Armadillo repeat-containing protein 8 from Symbiodiniaceae was the target of this design run, and the sequence used may represent just one of its domains. The site was a mostly helical surface, with hydrophobic side chains and small glycines set among polar and charged residues.

Target sequence: MLSLHSENSRVQAFGCALLQSCACNSPEMRIRIGEMGGVEAIVQAMQQDLKAANVQAFGASALQSLAMQNQDNVRRCHKLKVVDLVADAMEAHPYSLKLREFGEMLTNTIEG

The starting design was a three-helix minibinder of 76 residues: QTVLEVFARSRGEFLDDLRAAGILAPDDPGTDAEKVWRLWQRAKNSKDPRLQRIVARAYRNKERRLDELEARRRAQ

Structure prediction before any mutation:
Amino acid sequence: MLSLHSENSRVQAFGCALLQSCACNSPEMRIRIGEMGGVEAIVQAMQQDLKAANVQAFGASALQSLAMQNQDNVRRCHKLKVVDLVADAMEAHPYSLKLREFGEMLTNTIEG
Amino acid sequence: QTVLEVFARSRGEFLDDLRAAGILAPDDPGTDAEKVWRLWQRAKNSKDPRLQRIVARAYRNKERRLDELEARRRAQ
């Protein structure tokens, strides 16, 4: 279902962007979104549509907002092997400056 | 105007569009994050054209605002 249409790619990018908008300015929302399964949902969106550069960039940006100053979300990212996922995404989309910026930040947040 | 202000504005407009369409009740409980989460899950599992159009508009508006912000930063 999620991988069958360009409309599904838009839905995935939308979800990532909106979760980021809730998390980026609220440590409490980072906690609540993590508890609701938001990290897992963003990772799933990125895995299902590696060819969609905007899904990768918004996904990486959303994960960075969730992981920032939140160790539970960092641990979720470790479990889901997000560093490997982001590396694959950046190799697939070498001209996406947004993806490179957020992917590098996210990797540093997870591994640092 | 900052990236954080763009995100907050885009989220607010999305939620308003959902209320205007009757998809989100005016008194729906919960935080904006909980509302966004529920509606994202619904949008992933639904072919409702009304919901899909609102999602598409929200995505385009966020992109447009980010592009406008980037353009202003380059002009400085």

All structures and effects on binding were computed rather than measured. Each round made substitutions in the incumbent, the best binder so far.

## Round 1: Position 63

In helix 3, p.Glu63Pro came out far behind in the prediction. The glutamate had only grazed target Phe58, and the variant could not be placed reliably. Proline lacks a backbone amide hydrogen, so it probably disrupted the helix.

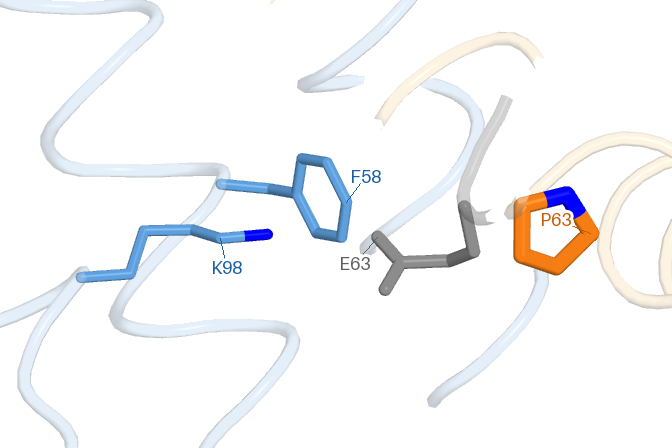
The p.Glu63Pro site near target Phe58 and Lys98, with the old side chain gray, the new one orange and target residues blue. These views use one predicted model apiece and draw its polar contacts as dashes; only those that persist from model to model count as bonds in the text.

## Round 2: Position 37

Predicted binding was much weaker with p.Trp37Asn in helix 2. Tryptophan had covered target Leu19, Met36, Gly37, Gly38 and Ala41. No convincing complex formed with asparagine, which was probably too small and polar for this greasy patch.

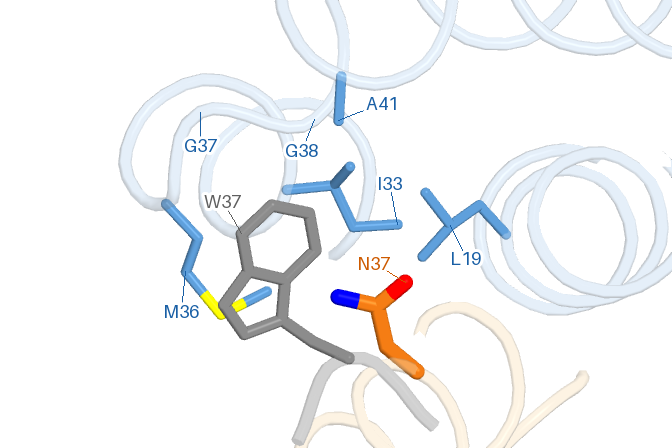
The p.Trp37Asn variant overlaid on the earlier pose, near target Leu19, Met36 and Ala41.

## Round 3: Positions 37, 43 and 52

Together, p.Trp37Lys, p.Ala43Met and p.Gln52Ile made the design far less likely to bind, by the model, and left its placement uncertain. Binder Ala43 and Gln52 had only brushed the target. Putting a charge on the hydrophobic patch beneath position 37 was the likeliest culprit, though it was not tested alone.

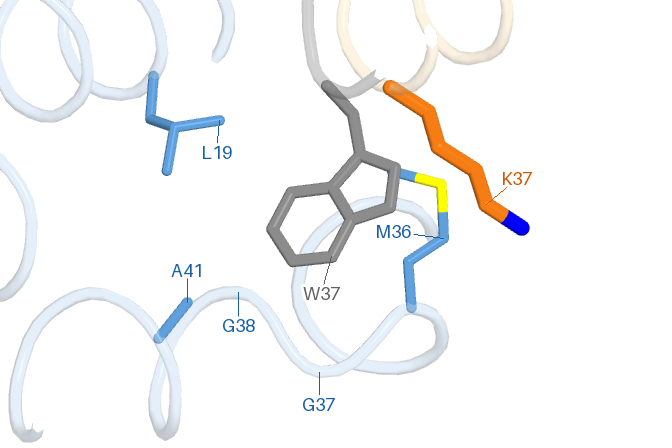
Close-up of p.Trp37Lys with target Leu19, Met36 and Ala41.

## Round 4: Positions 44 and 62

The pair p.Lys44Phe and p.Lys62Arg was predicted to impair binding severely. Lys44 in helix 2 had rested against target Gln12, while Lys62 in helix 3 skimmed target Ala17 and Phe58. The variant had no dependable pose, and these modest contacts did not explain why.

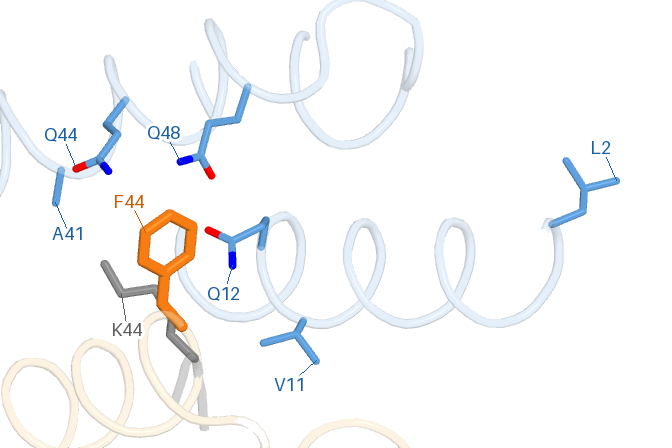
Target Val11, Gln12 and Gln44 around p.Lys44Phe.

## Round 5: Position 14

With p.Phe14Trp in helix 1, predicted binding was essentially unchanged, so the starting design stayed. Either ring lay against the target's own Phe14 and Leu18, suggesting room for a larger aromatic but no net reward.

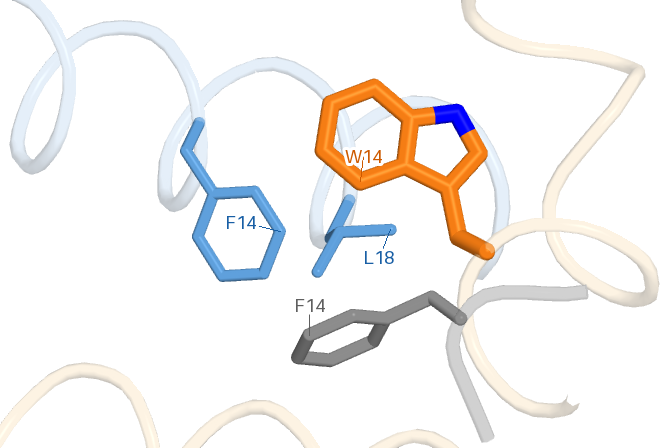
The binder's p.Phe14Trp beside target Phe14 and Leu18.

## Round 6: Position 55

The helix 3 substitution p.Val55Ala came out about level in the prediction and was not kept. Valine had touched target Val11, whereas alanine met target Phe14 in a shifted pose. Helix 1 gained contacts with target Phe102 and Met105, perhaps offsetting losses elsewhere.

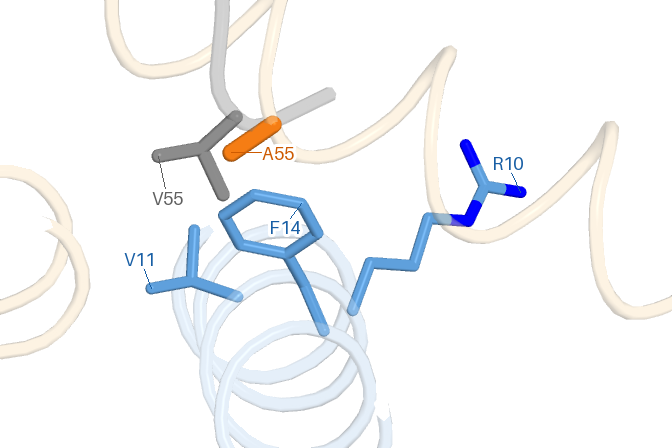
View of p.Val55Ala with target Arg10, Val11 and Phe14.

## Round 7: Positions 14 and 62

Combining p.Phe14Asp with p.Lys62Leu made predicted binding far weaker, with no trustworthy pose. Since binder Lys62 had been peripheral, the more plausible cause was trading the ring against target Phe14 and Leu18 for a carboxylate, which is costly to bury.

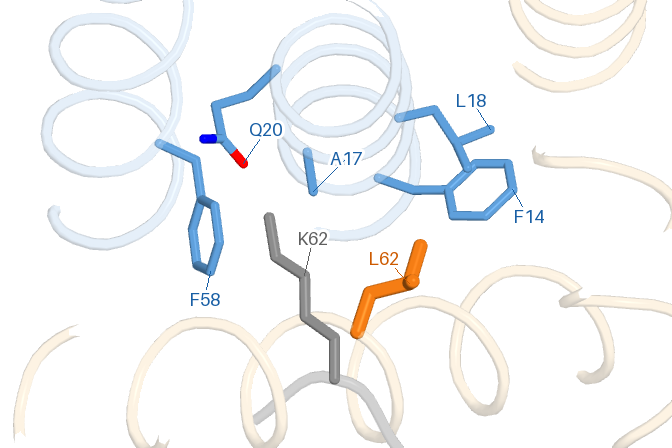
The p.Lys62Leu site near target Phe14, Ala17 and Phe58.

## Round 8: Positions 7, 40 and 59

The trio p.Phe7Tyr, p.Trp40Val and p.Tyr59His was about as likely to bind as the incumbent, by the model, and was set aside. It docked differently, however. Binder position 7 moved from target Gln20 to the patch around Leu18 and Leu19, and position 59 left target Arg10 and Asn54 to hydrogen-bond with Ser21. Binder Trp40 had nestled against target Val11, Gly15 and Leu19, but valine hardly reached the surface. The tie therefore said little about losing tryptophan in the original pose.

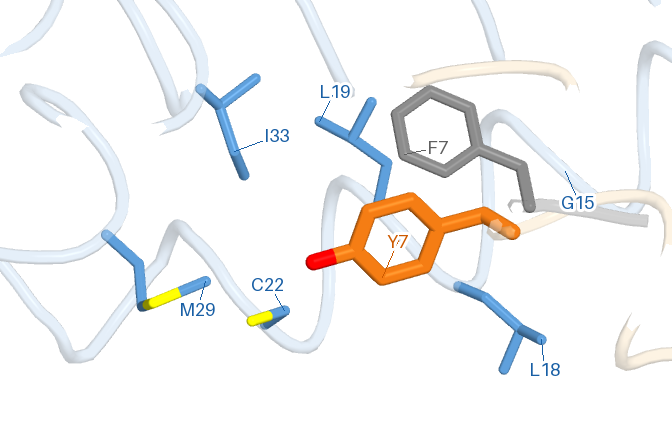
The p.Phe7Tyr site by target Leu18, Leu19 and Cys22, with the old binder overlaid on the new pose.

## Round 9: Positions 14, 33 and 59

A design carrying p.Phe14Tyr, p.Ala33Lys and p.Tyr59Arg fell far behind in the prediction and found no reliable placement. Ala33 in helix 2 had been tucked against target Cys22, Met29 and Ile33, where a long, charged lysine would probably fit poorly. The new hydroxyl near target Leu18, or arginine near target Arg10, could also have hurt.

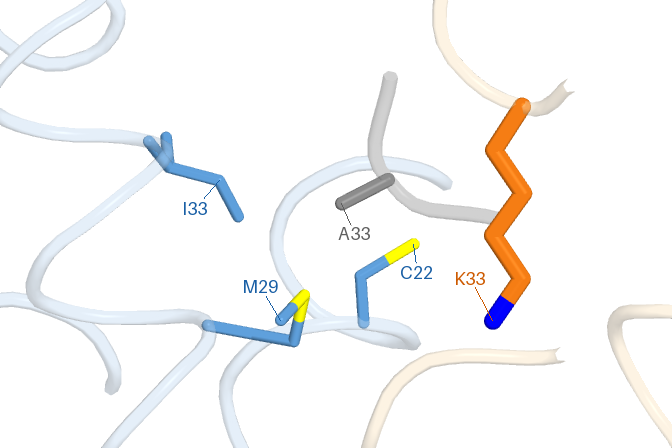
The p.Ala33Lys substitution overlaid on the earlier pose, with target Cys22, Met29 and Ile33.

## Round 10: Positions 37 and 59

Predicted binding was much stronger with p.Trp37Leu and p.Tyr59Ile, and this design became the incumbent. Leucine kept the hydrophobic contacts with target Leu19 and Met36. Isoleucine gave up tyrosine's hydrogen bond to target Asn54 and settled against target Ala13 and Phe14.

The binder shifted, bringing its Val3 onto target Glu101 and Phe102 and its Leu4 onto target Met105. The smaller nonpolar side chains may have let it seat better, but neither could be credited alone.

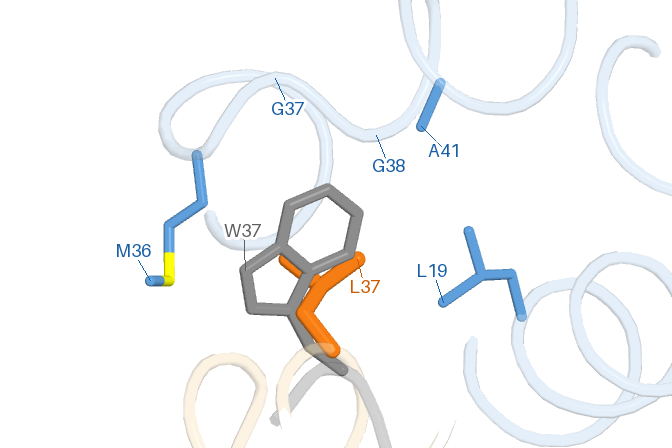
Close-up of p.Trp37Leu with target Leu19, Met36 and Gly37.

## Round 11: Position 7

In helix 1, p.Phe7Trp was predicted to improve binding and was carried forward. Phenylalanine had by now been lying against target Gln20, Phe58, Ser61 and Phe102. Tryptophan retained these and added target Lys98, so its broader ring probably covered the surface more fully.

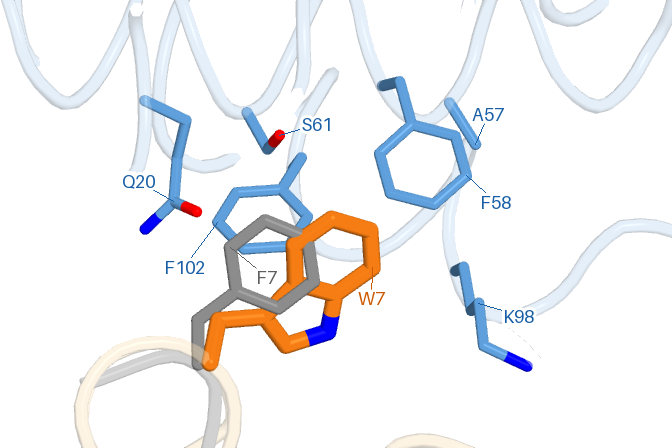
Target Phe58, Lys98 and Phe102 around p.Phe7Trp.

## Round 12: Position 33

The substitution p.Ala33Ser left the design far less likely to bind, by the model. Alanine had sat against target Met29, Arg32 and Ile33, and serine yielded no credible complex. Even one hydroxyl may have been too polar or bulky for this spot.

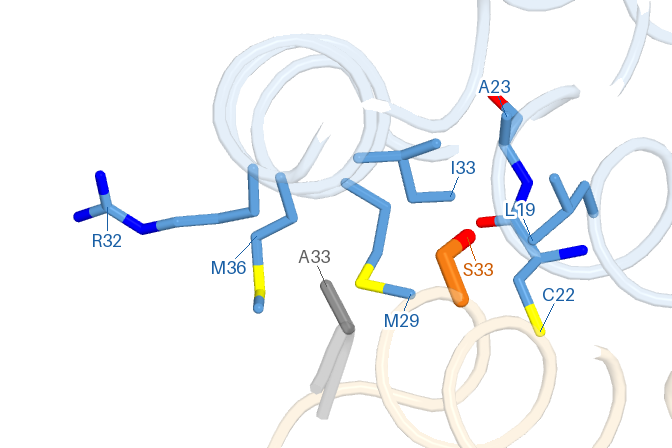
The p.Ala33Ser variant overlaid on the earlier pose, near target Met29, Arg32 and Ile33.

## Round 13: Position 63

With p.Glu63His, predicted binding was much weaker. In this incumbent, the glutamate hydrogen-bonded to target Asn54 and leaned on target Phe58. Histidine made no lasting contact, and the binder's Val3 and Leu4 slipped off target Phe102 and Met105, suggesting that glutamate had helped hold the pose.

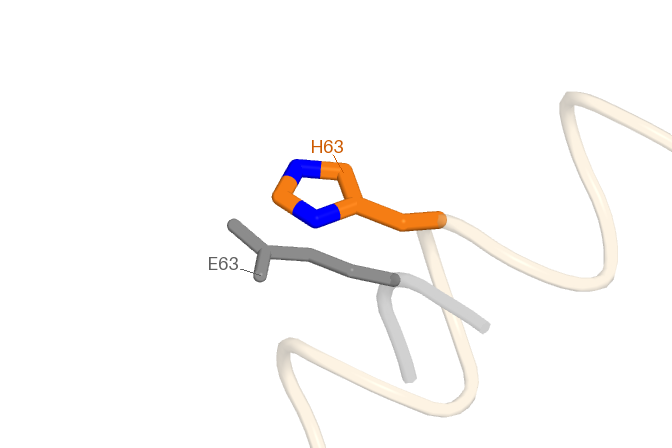
The p.Glu63His site, with the old binder overlaid on the new pose.

## Round 14: Position 59

The prediction put p.Ile59Val roughly level with the incumbent, so isoleucine stayed. Valine lost touch with target Arg10 and Phe58 but kept Ala13 and Phe14. New hydrogen bonds from binder Trp40 and Lys62 may have compensated.

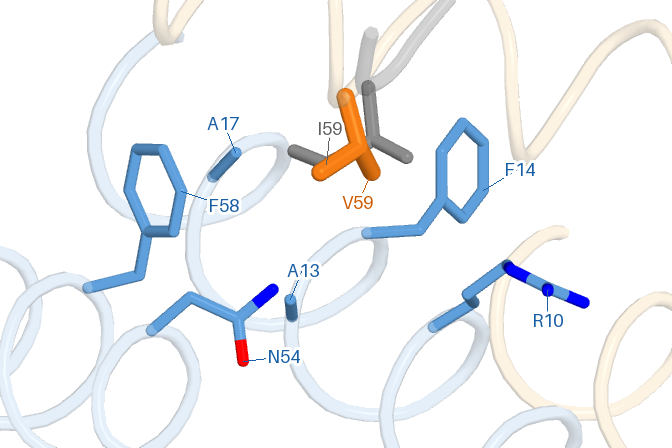
View of p.Ile59Val with target Arg10, Ala13, Phe14 and Phe58.

## Round 15: Positions 32, 43 and 55

Jointly, p.Asp32Glu, p.Ala43Glu and p.Val55Met were predicted to impair binding greatly. Binder position 32 made little contact either way. Position 43 exchanged target Phe14 for a hydrogen bond to Gln12, and position 55 kept target Val11 but also lost Phe14. Added bulk may have driven the accompanying shift, which pulled helix 1 off target Met105.

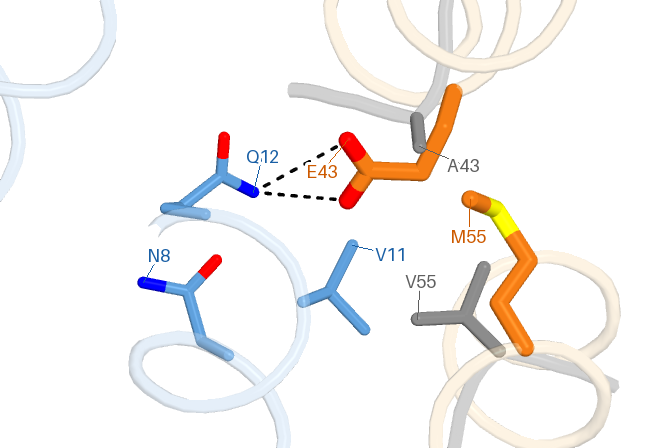
Both p.Val55Met and p.Ala43Glu near target Asn8, Val11 and Gln12, with the old binder overlaid on the new pose.

## Round 16: Position 43

In helix 2, p.Ala43Tyr came out behind in the prediction. Tyrosine touched target Phe14 as alanine had, but binder Leu39 lost that ring and binder Trp7 lost target Gln20. The larger side chain probably disturbed the surrounding fit.

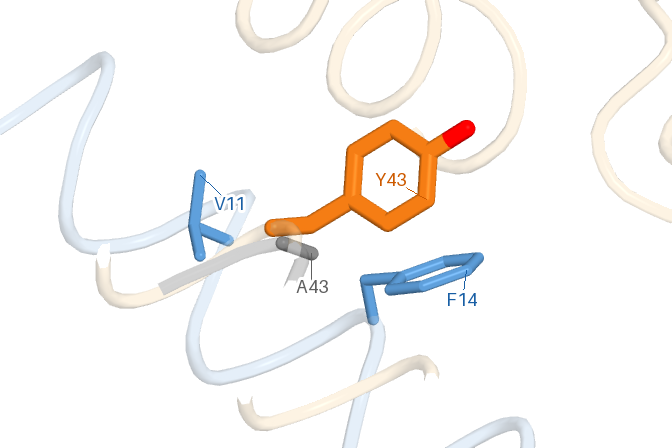
Target Val11 and Phe14 beside p.Ala43Tyr.

## Round 17: Position 67

Predicted binding became far weaker with p.Asp67Arg in helix 3. Aspartate had formed a salt bridge with target Lys98, whereas arginine found no stable partner. The charge reversal probably released an anchor, as the binder shifted and helix 1 shed contacts with target Gln20, Phe102 and Met105.

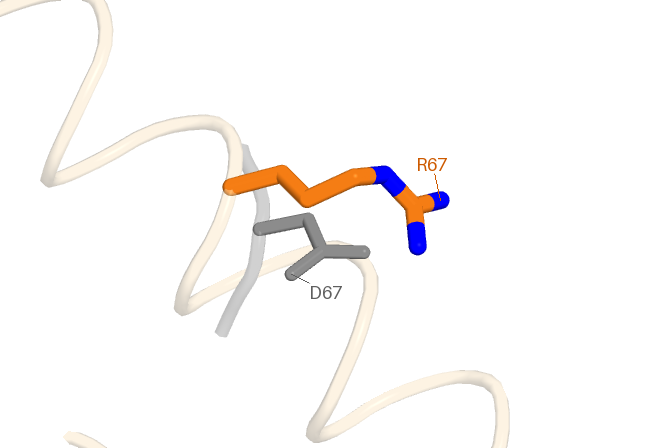
The p.Asp67Arg site, with the old binder superimposed on the new pose.

## Round 18: Positions 7, 31 and 37

Introducing p.Trp7Phe, p.Thr31Asp and p.Leu37Phe left predicted binding about the same, and the incumbent stood. The smaller ring at binder position 7 lost target Gln20 and Lys98, while the ring at 37 added target Ile33 and Gly38, possibly an even trade. Binder loop position 31 stayed at the fringe.

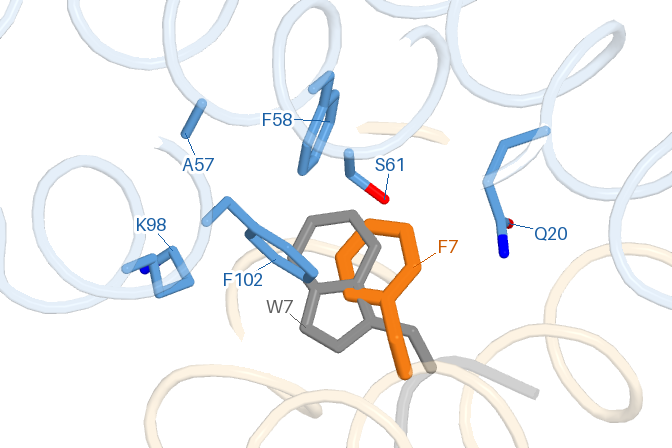
Close-up of p.Trp7Phe with target Phe58, Ser61 and Phe102.

## Round 19: Positions 7, 35 and 44

The combination of p.Trp7Phe, p.Lys35Ile and p.Lys44Leu came out ahead in the prediction and was kept. In a shifted pose, binder Phe7 met target Ala17 and Phe58, and binder Leu4 moved from target Met105 to Gln20 and Cys24. Leucine at 44 touched target Val11, as lysine had, and added Gln12. Position 35 made no persistent contact before or after. Better packing at 44 was one possible explanation, but no variant isolated it.

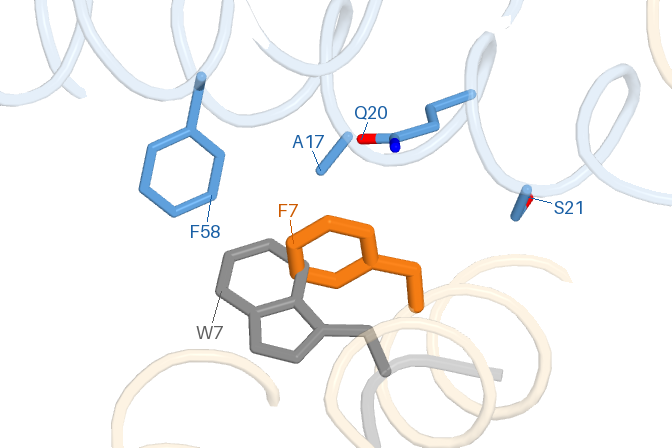
The p.Trp7Phe site near target Ala17 and Phe58, with the old binder overlaid on the new pose.

## What the predictions favored

Round 19 gave the best design overall, with predicted binding far stronger than at the start and a confidently modelled interface. It carried p.Lys35Ile, p.Trp37Leu, p.Lys44Leu and p.Tyr59Ile, with position 7 back at phenylalanine.

Final sequence: QTVLEVFARSRGEFLDDLRAAGILAPDDPGTDAEIVLRLWQRALNSKDPRLQRIVARAIRNKERRLDELEARRRAQ

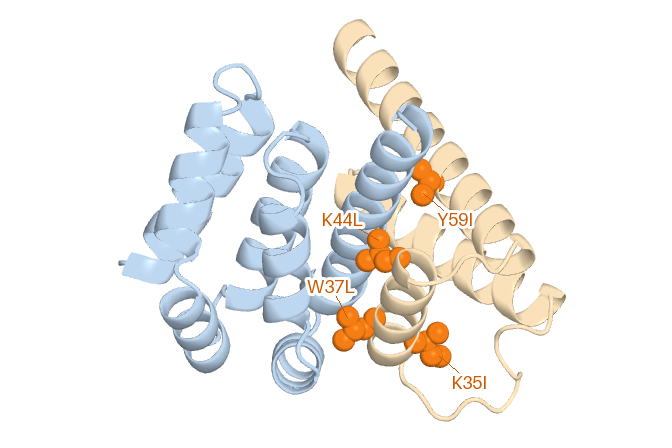
The final complex, with the target pale blue, the binder pale orange and side chains that differ from the start as orange spheres.

The predictions favored a hydrophobic face centered on helix 2. Binder Trp40 lay over target Gly15, Leu19 and Ile42 and hydrogen-bonded to the backbone of target Val11. Around it, the best design had alanine at 33, a sizeable nonpolar side chain at 37 against target Leu19 and Met36, and leucine at 44. The other helices supplied aromatic rings at 7 and 14 and a branched aliphatic residue at 59, covering target Phe58, Leu18 and Phe14. Acids complemented the target's basic residues: binder Glu34 paired with target Arg32, Glu63 with target Arg10 and, in an earlier pose, Asp67 with target Lys98.

The predictions disfavored polar side chains at binder positions 33 and 37, bulk at 43, proline or histidine at 63, and charge reversal at 67. An acid at 14 also looked risky, although it was tried only alongside another substitution.